# Side-chain replacements in a minibinder for 2-aminomuconate deaminase

The target is 2-aminomuconate deaminase from Pseudomonadota.

Target sequence: MTAIQRIVSPEVAEAAPGMWSNCLRAGDVVYLSGLTSRDREGRVVGDDEYTQAATIFRRMDHLLAAAGATRGDIVKLNLYLTRIDRREAVWRARREFLEADGARRCFPAATLVEVSSLQPGVLVEIEAVAHPGLGGRPAELEVAA

Starting binder sequence: GAAEEMEEVLAELERRAEAGEFANFDEPPNHERLVELFVRVNELAARMTPEEREASGGVRQEVMDRFHEQRRAAEEAR

Computed backbone of the complex, before any changes:
């Protein structure tokens, strides 16, 4: 039995004490809070959805590595946009992120929705669930028609 | 370039695996250094061509499989 580990990275700003954790590892599961491109000084990095999403994924890499996981271990993504018609820009950032994994590829289950608002200047927020060491090509189950 | 640096980083990860650092991943300073190396692999892969990524894919996969295997074994032994 293992304790819950609070995972931190100097590359990802933490919330004020008592608010939330950016990343927790509970046994074989890693939970990532909704991340944005907001930096340590509170500034949003990027003025479009692609740049904000790419920044978020880079920060996920740091938290995942600190948790002993890789981007290929991600099994679920939830993506929240303020403008659904910009989804292809976010999909491009996601594709680039997932394809750069190369040797281990897991194409996670995903939800992408529009929300009425996020924090000021934030166009994209992304959360994830990962299972360290389970990344790779999934076993395929075919159900007869 | 990025491909040559990838070979060097993967070799360093293999040396640290042989020194037992994967099993002690959570122990400072192993944690900080190993995380740095894993992040560097991701950064280099993003700068490599698809052909270069494919060429290094087997070794990268072997390193990660070894990492998870050794870490799982260490956790079970506790």
């Amino acid at each position: 039995m293992t304790a819950i580990q609070r995972i931190v990275s100097p590359e990802v700003a933490e919330a004020a004490p008592g608010m939330w954790s950016n990343c927790l590892r509970a046994g074989d599961v890693v939970y990532l809070s909704g991340l944005t491109s907001r930096d340590r000084e509170g500034r949003v990095v990027g003025d479009d959805e692609y740049t904000q999403a790419a920044t978020i994924f880079r920060r996920m890499d740091h938290l995942l590595a600190a948790a002993g996981a890789t981007r290929g271990d991600i099994v679920k993504l939830n993506l929240y946009l303020t403008r659904i018609d910009r989804r292809e820009a976010v999909w491009r950032a996601r594709r680039e992120f997932l394809e750069a994994d190369g040797a281990r590829r897991c194409f996670p289950a995903a939800t992408l929705v529009e929300v009425s608002s996020l924090q000021p200047g934030v166009l994209v927020e992304i959360e994830a669930v990962a299972h360290p060491g389970l990344g790779g090509r999934p076993a395929e189950l075919e159900v007869a028609a | 370039g990025a491909a040559e640096e990838m070979e060097e980083v993967l070799a360093e990860l293999e040396r640290r695996a042989e020194a037992g650092e994967f099993a002690n991943f959570d122990e400072p300073p192993n944690h900080e250094r190993l995380v740095e190396l894993f992040v560097r692999v991701n950064e280099l892969a993003a700068r490599m061509t698809p052909e270069e990524r494919e060429a290094s894919g087997g070794v990268r996969q072997e390193v990660m499989d070894r990492f998870h295997e050794q870490r799982r074994a260490a956790e079970e032994a506790r």

Nothing here is measured in an assay: structures and effects on binding are all model predictions.

## Step 1: asparagine 42 to histidine, glutamine 61 to tryptophan

With the starting binder as the reference, what do two larger side chains do?

Prediction: The pair scores below the reference. Binder Asn42 originally rests against target Asp61, and binder Gln61 grazes target Ala103. The variant cannot be placed reliably, and neither replacement can be blamed alone.

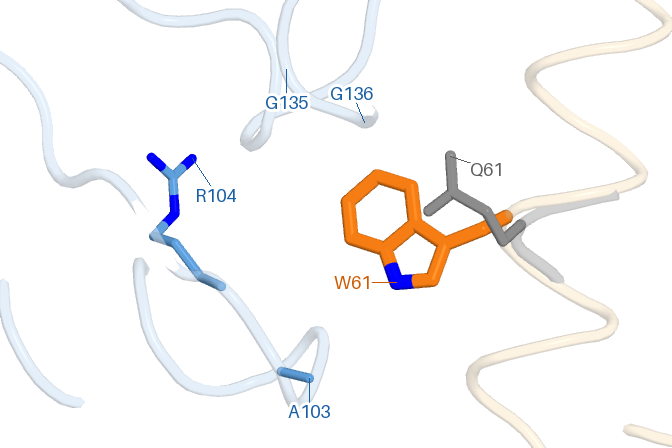
Glutamine 61 (gray) to tryptophan (orange), with target Ala103, Arg104, Gly135 and Gly136 in blue. The close-ups each come from a single predicted structure, whose polar contacts are dashed; some don't hold up in repeat predictions, and the text doesn't count them.

## Step 2: aspartate 26 to glycine

What if this binder loop residue loses its side chain?

Prediction: The replacement is predicted to destabilize the complex greatly. Asp26 hydrogen-bonds to target Gln5, whereas the glycine variant finds no convincing placement. Added loop flexibility may matter more than that particular bond.

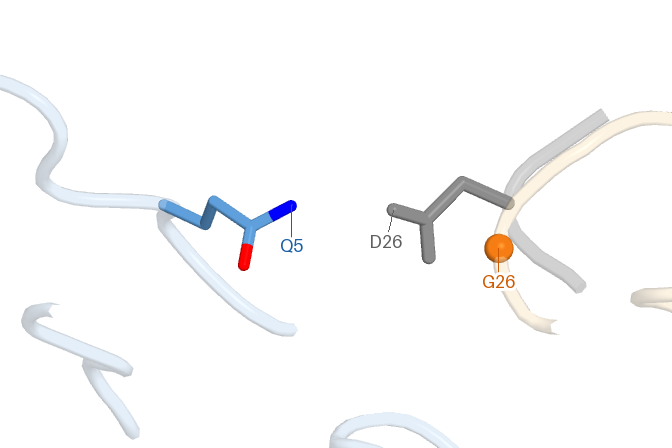
Aspartate 26 to glycine, beside target Gln5.

## Step 3: alanine 45 to tryptophan

How does a large ring fare on the binder's second helix?

Prediction: It badly underperforms in silico. Ala45 only brushes target Ala100, and with tryptophan the binding arrangement becomes uncertain. There may be less room here than the light contact suggests.

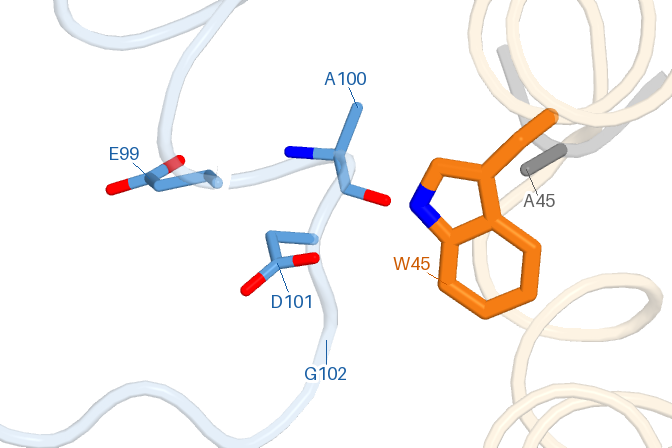
Alanine 45 to tryptophan, with target Glu99, Ala100, Asp101 and Gly102.

## Step 4: valine 35 to alanine

What comes of trimming a hydrophobic side chain on the same helix?

Prediction: The variant scores far below the reference. Val35 sits against target Ala65 and Ala66, and no dependable complex emerges with alanine. Such small target residues probably need a partner that reaches toward them.

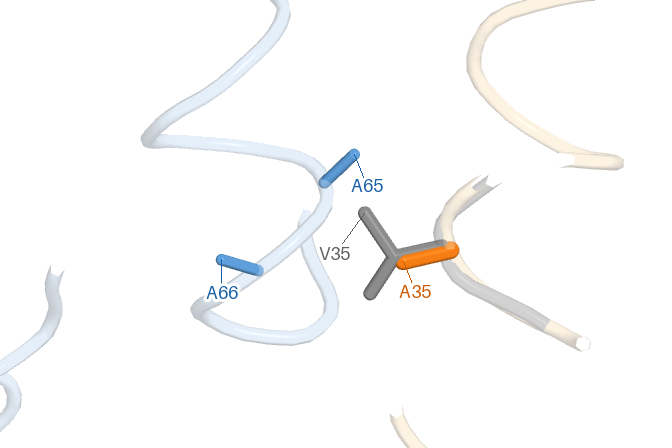
Valine 35 to alanine, laid onto the reference pose, with target Ala65 and Ala66.

## Step 5: valine 39 to serine

One turn along, what does a small polar side chain do?

Prediction: Serine is predicted to destabilize the complex severely. Val39 lies against target His62, while the variant has no clear position. Valine's branched, nonpolar surface likely covers the histidine better than serine can.

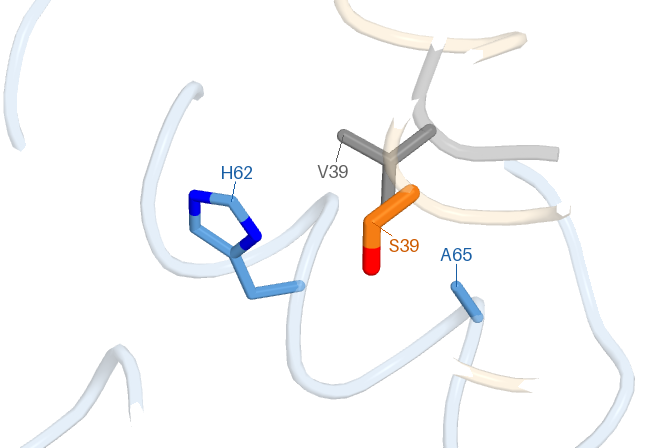
Valine 39 to serine, near target His62 and Ala65.

## Step 6: alanine 46 to glutamine

What happens with a longer, polar side chain at binder position 46?

Prediction: Glutamine scores above the reference and is carried forward. Ala46 hardly reaches target Ala100, but Gln46 hydrogen-bonds to target Arg71. Its neutral amide can accept a bond from arginine, which plausibly explains the gain, even as binder Asp26 loses its bond to target Gln5.

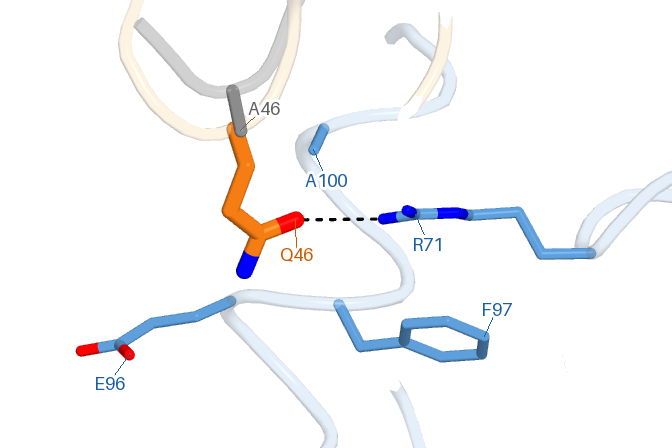
Alanine 46 to glutamine, with target Arg71, Glu96, Phe97 and Ala100.

## Step 7: glycine 57 to aspartate, phenylalanine 67 to glutamine

How does the new reference respond to two polar replacements in its third helix?

Prediction: The pair scores about level and is not kept. Asp57 meets target Gly102, replacing a backbone hydrogen bond to target Arg104, and Gln67 retains phenylalanine's contact with target Gly68. Binder Asp26 and Arg71 gain bonds to target Gln5, while binder His68 loses target Pro132 and Gly133. Gains and losses may cancel.

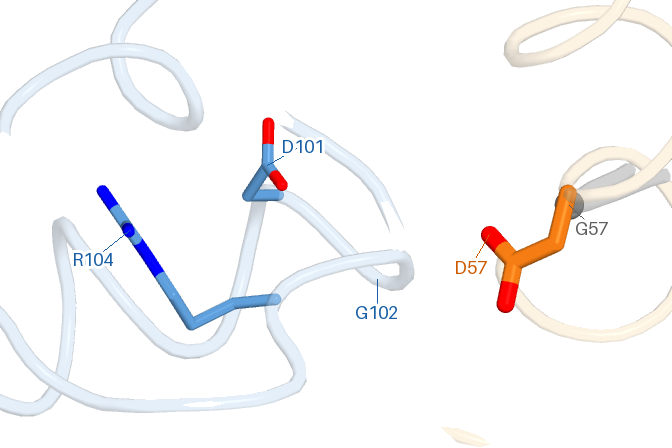
Glycine 57 to aspartate, with target Asp101, Gly102 and Arg104.

## Step 8: arginine 60 to asparagine, histidine 68 to tyrosine

What if one binder side chain shrinks while another grows?

Prediction: Together they underperform the reference in silico. Arg60's hydrogen bond to the backbone of target Ala100 gives way to a faint Asn60 contact with target His62. His68 lies against target Pro132 and Gly133, bonding to the latter's backbone; Tyr68 instead meets target Thr70, Arg71 and Asp101, bonding to the Arg71 backbone. The whole binder sits differently, and either replacement could be responsible.

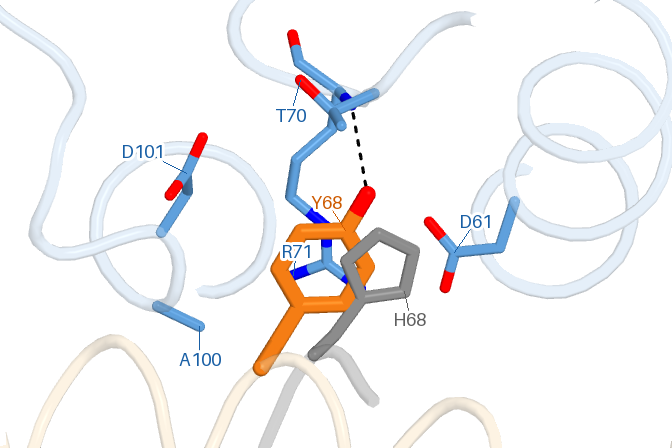
Histidine 68 to tyrosine, the old binder laid onto the new pose, with target Thr70, Arg71 and Asp101.

## Step 9: glycine 57 to arginine, histidine 68 to phenylalanine

What about a positive charge paired with a nonpolar ring?

Prediction: This variant scores far below the reference. Binder Gly57 and His68 normally hydrogen-bond to target Arg104 and Gly133, respectively. With both replaced, no trustworthy arrangement appears, and this step alone cannot separate their effects.

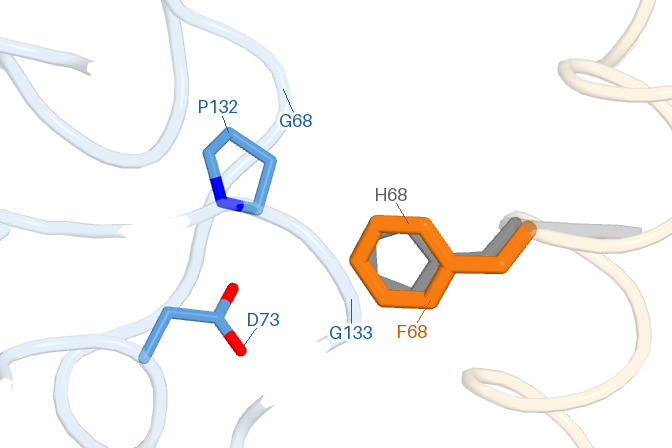
Histidine 68 to phenylalanine, laid onto the reference pose, with target Gly68, Asp73, Pro132 and Gly133.

## Step 10: glycine 57 to arginine, glycine 58 to alanine

And if the same arginine comes with a neighboring alanine?

Prediction: The design roughly ties with the reference, which stays. Both glycines contact target Arg104, Gly58 only faintly, while neither new residue touches the target consistently. Binder Arg60 also loses its bond to target Ala100. These contacts seem dispensable, which points to position 68 in the previous step.

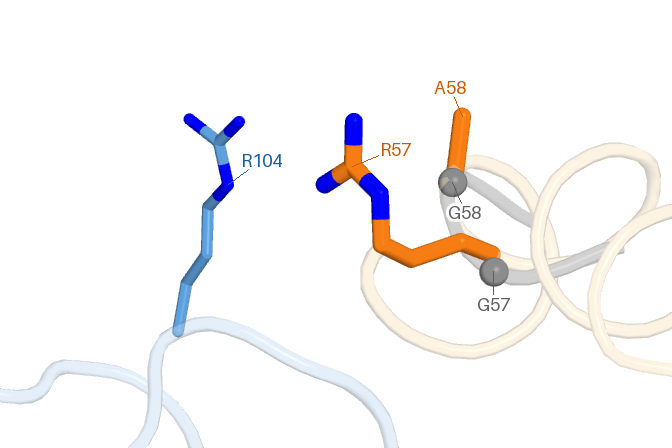
Glycine 57 to arginine and glycine 58 to alanine, with target Arg104.

## Step 11: histidine 68 to leucine

How does an aliphatic side chain compare with the binder's histidine?

Prediction: Leucine is predicted to destabilize the complex strongly. Histidine's contacts with target Pro132 and Gly133 give way to an unresolved placement. Leucine offers neither a flat ring nor a side-chain hydrogen bond, and either might matter.

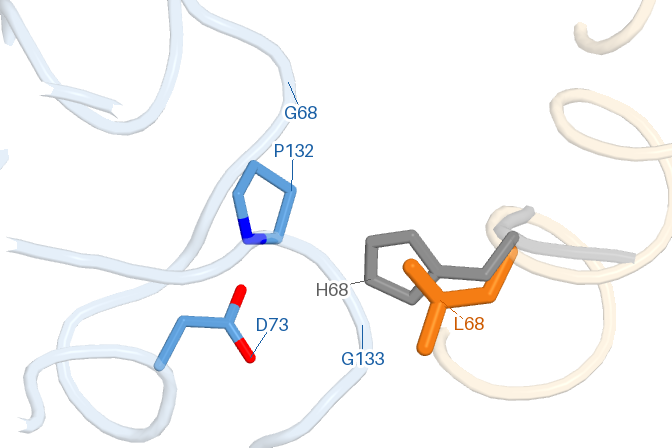
Histidine 68 to leucine, laid onto the reference pose, with target Gly68, Asp73, Pro132 and Gly133.

## Step 12: histidine 68 to phenylalanine

What does phenylalanine do on its own?

Prediction: It too underperforms by a wide margin in silico. The ring remains but cannot make histidine's hydrogen bond to target Gly133, and no reliable complex results. This site appears to need a polar group as well as packing.

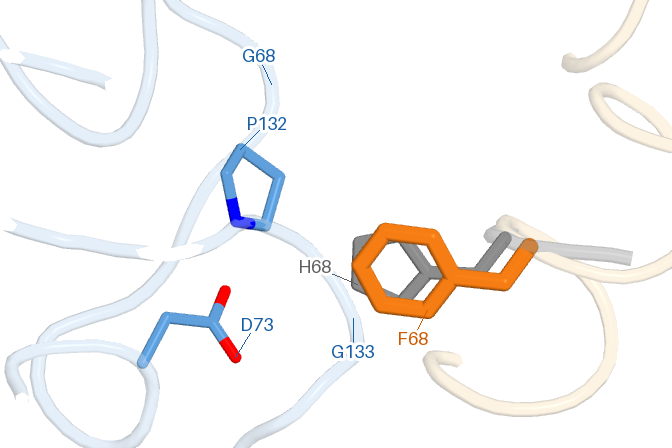
Histidine 68 to phenylalanine, overlaid on the reference pose, near target Gly68, Asp73, Pro132 and Gly133.

## Step 13: glycine 58 to glutamine, arginine 71 to tryptophan

What follows when the third helix gains an amide and trades a charge for a ring?

Prediction: The pair scores far below the reference. Binder Gly58 skims target Arg104, and binder Arg71 sits near the like-charged target Arg25. Removing that repulsion sounds helpful, yet the variant has no settled position. The contacts do not explain this result.

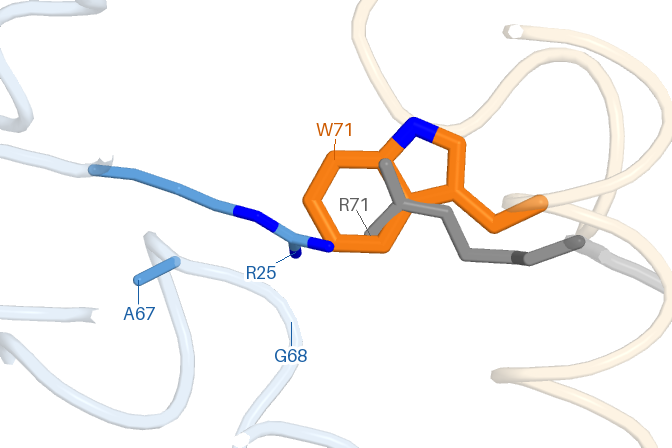
Binder arginine 71 to tryptophan, with target Arg25, Ala67 and Gly68.

## Step 14: phenylalanine 25 to leucine

Back in the binder's loop, what does swapping one hydrophobic residue for another do?

Prediction: The swap is predicted to destabilize the complex markedly. Phe25 covers target Ala66 and Gly68, whereas the leucine variant cannot be positioned with confidence. A broad ring may suit the exposed backbone around glycine better than a branched chain.

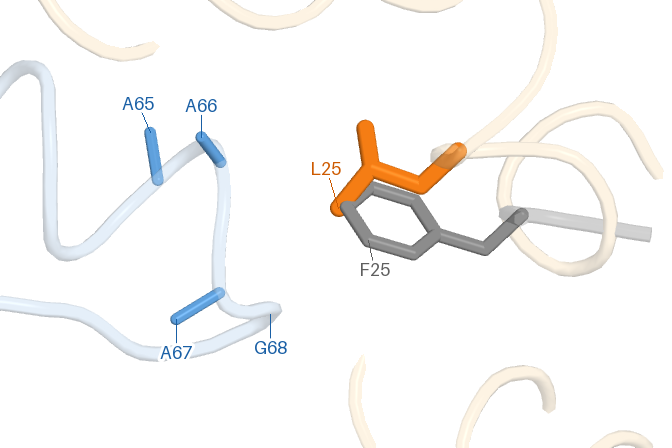
Phenylalanine 25 to leucine, with target Ala65, Ala66, Ala67 and Gly68.

## Step 15: asparagine 42 to serine

What if binder position 42 becomes smaller and stays polar?

Prediction: Serine outperforms asparagine in silico and joins Gln46 in the reference. Asn42 presses against target Asp61; Ser42 only grazes target Asp61 and Arg71. Binder Gln46 gains contact with target Ala100, while binder Arg60 loses its bond there. The smaller residue may let the helix settle more comfortably.

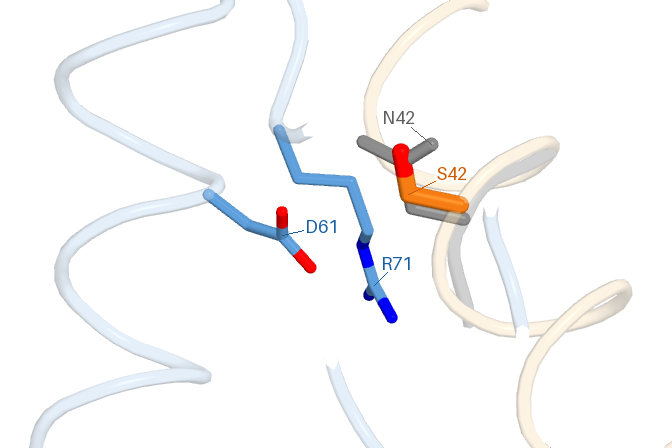
Asparagine 42 to serine, with target Asp61 and Arg71.

## Step 16: aspartate 26 to phenylalanine, histidine 68 to tyrosine

How do aromatic replacements in the loop and third helix fare together?

Prediction: They are predicted to stabilize the complex, and both enter the reference. Asp26 by now only brushes target Gln5, whereas Phe26 rests on target Gln5 and Ala67. Tyr68 keeps the packing against target Pro132 and Gly133 and hydrogen-bonds to target Asp73, a natural partner for a hydroxyl.

Binder His31 also gains a bond to the backbone of target Ala66, and binder Arg71 no longer sits close to target Arg25. Neither replacement earns the credit alone.

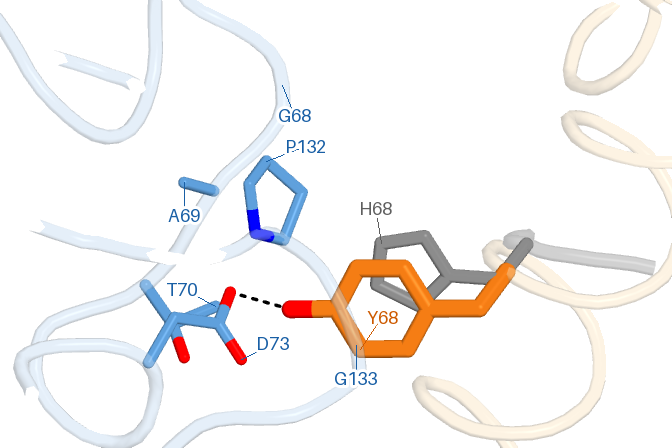
Histidine 68 to tyrosine, with target Thr70, Asp73, Pro132 and Gly133.

## Step 17: glutamine 46 to arginine, tyrosine 68 to lysine

What do two positive charges do at these binder positions?

Prediction: The variant scores far below the reference. Gln46's bond to target Arg71 is lost, and Arg46 lies near target Arg58 and Arg71, where repulsion is likely. Lys68 touches target Gly133 and bonds to the backbone of target Gly135, giving up Asp73 and Pro132. The salt bridge from binder Asp65 to target Arg137 also disappears. Either replacement, or both, could cause the drop.

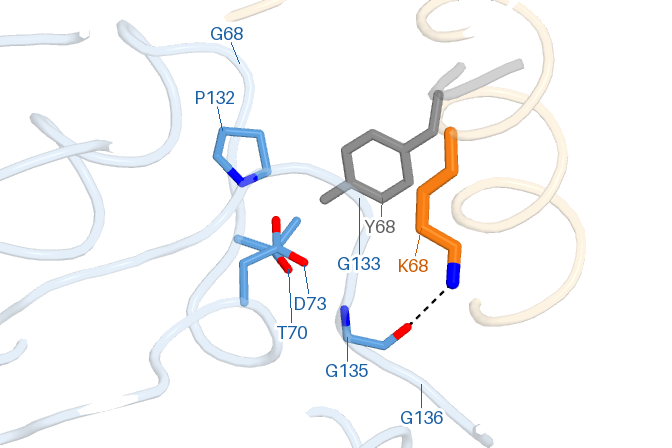
Tyrosine 68 to lysine, with target Asp73, Pro132, Gly133 and Gly135.

## What does this target want from a binder?

The best design comes from step 16 and scores far above the start, with a confidently predicted interface. It carries aspartate 26 to phenylalanine, asparagine 42 to serine, alanine 46 to glutamine and histidine 68 to tyrosine.

Final binder sequence: GAAEEMEEVLAELERRAEAGEFANFFEPPNHERLVELFVRVSELAQRMTPEEREASGGVRQEVMDRFYEQRRAAEEAR

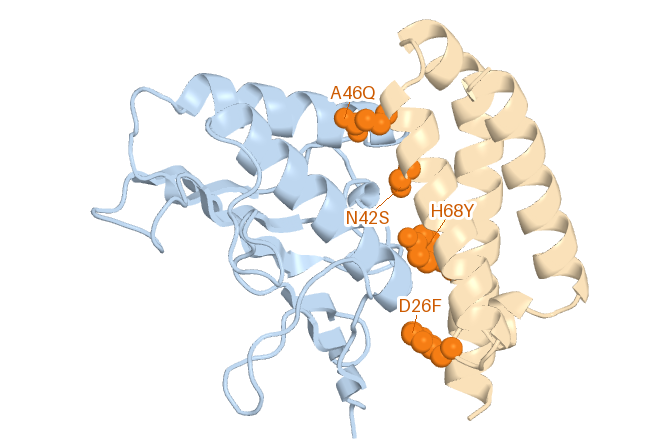
The whole final complex, with the target pale blue, the binder pale orange and the side chains that differ from the start as orange spheres.

The predictions favor nonpolar cover for the target stretch from His62 to Gly68: valines at binder positions 35 and 39, and an aromatic ring at 25. At binder position 68, they favor a ring that can hydrogen-bond, either histidine or, alongside Phe26, tyrosine. Near target Arg71 and Asp61, they prefer a neutral amide at binder position 46 and a small polar residue at 42.

Binder His31, Arg53, Arg60, Met64, Asp65 and Phe67 complete the modelled interface, though none is tested alone. Binder positions 57 and 58 appear to tolerate some change.

The predictions argue against glycine at binder position 26, tryptophan at 45, leucine at 25, smaller residues at 35 or 39, and purely nonpolar side chains at 68. Less certainly, they also disfavor a positive charge at 46, facing the target's arginines.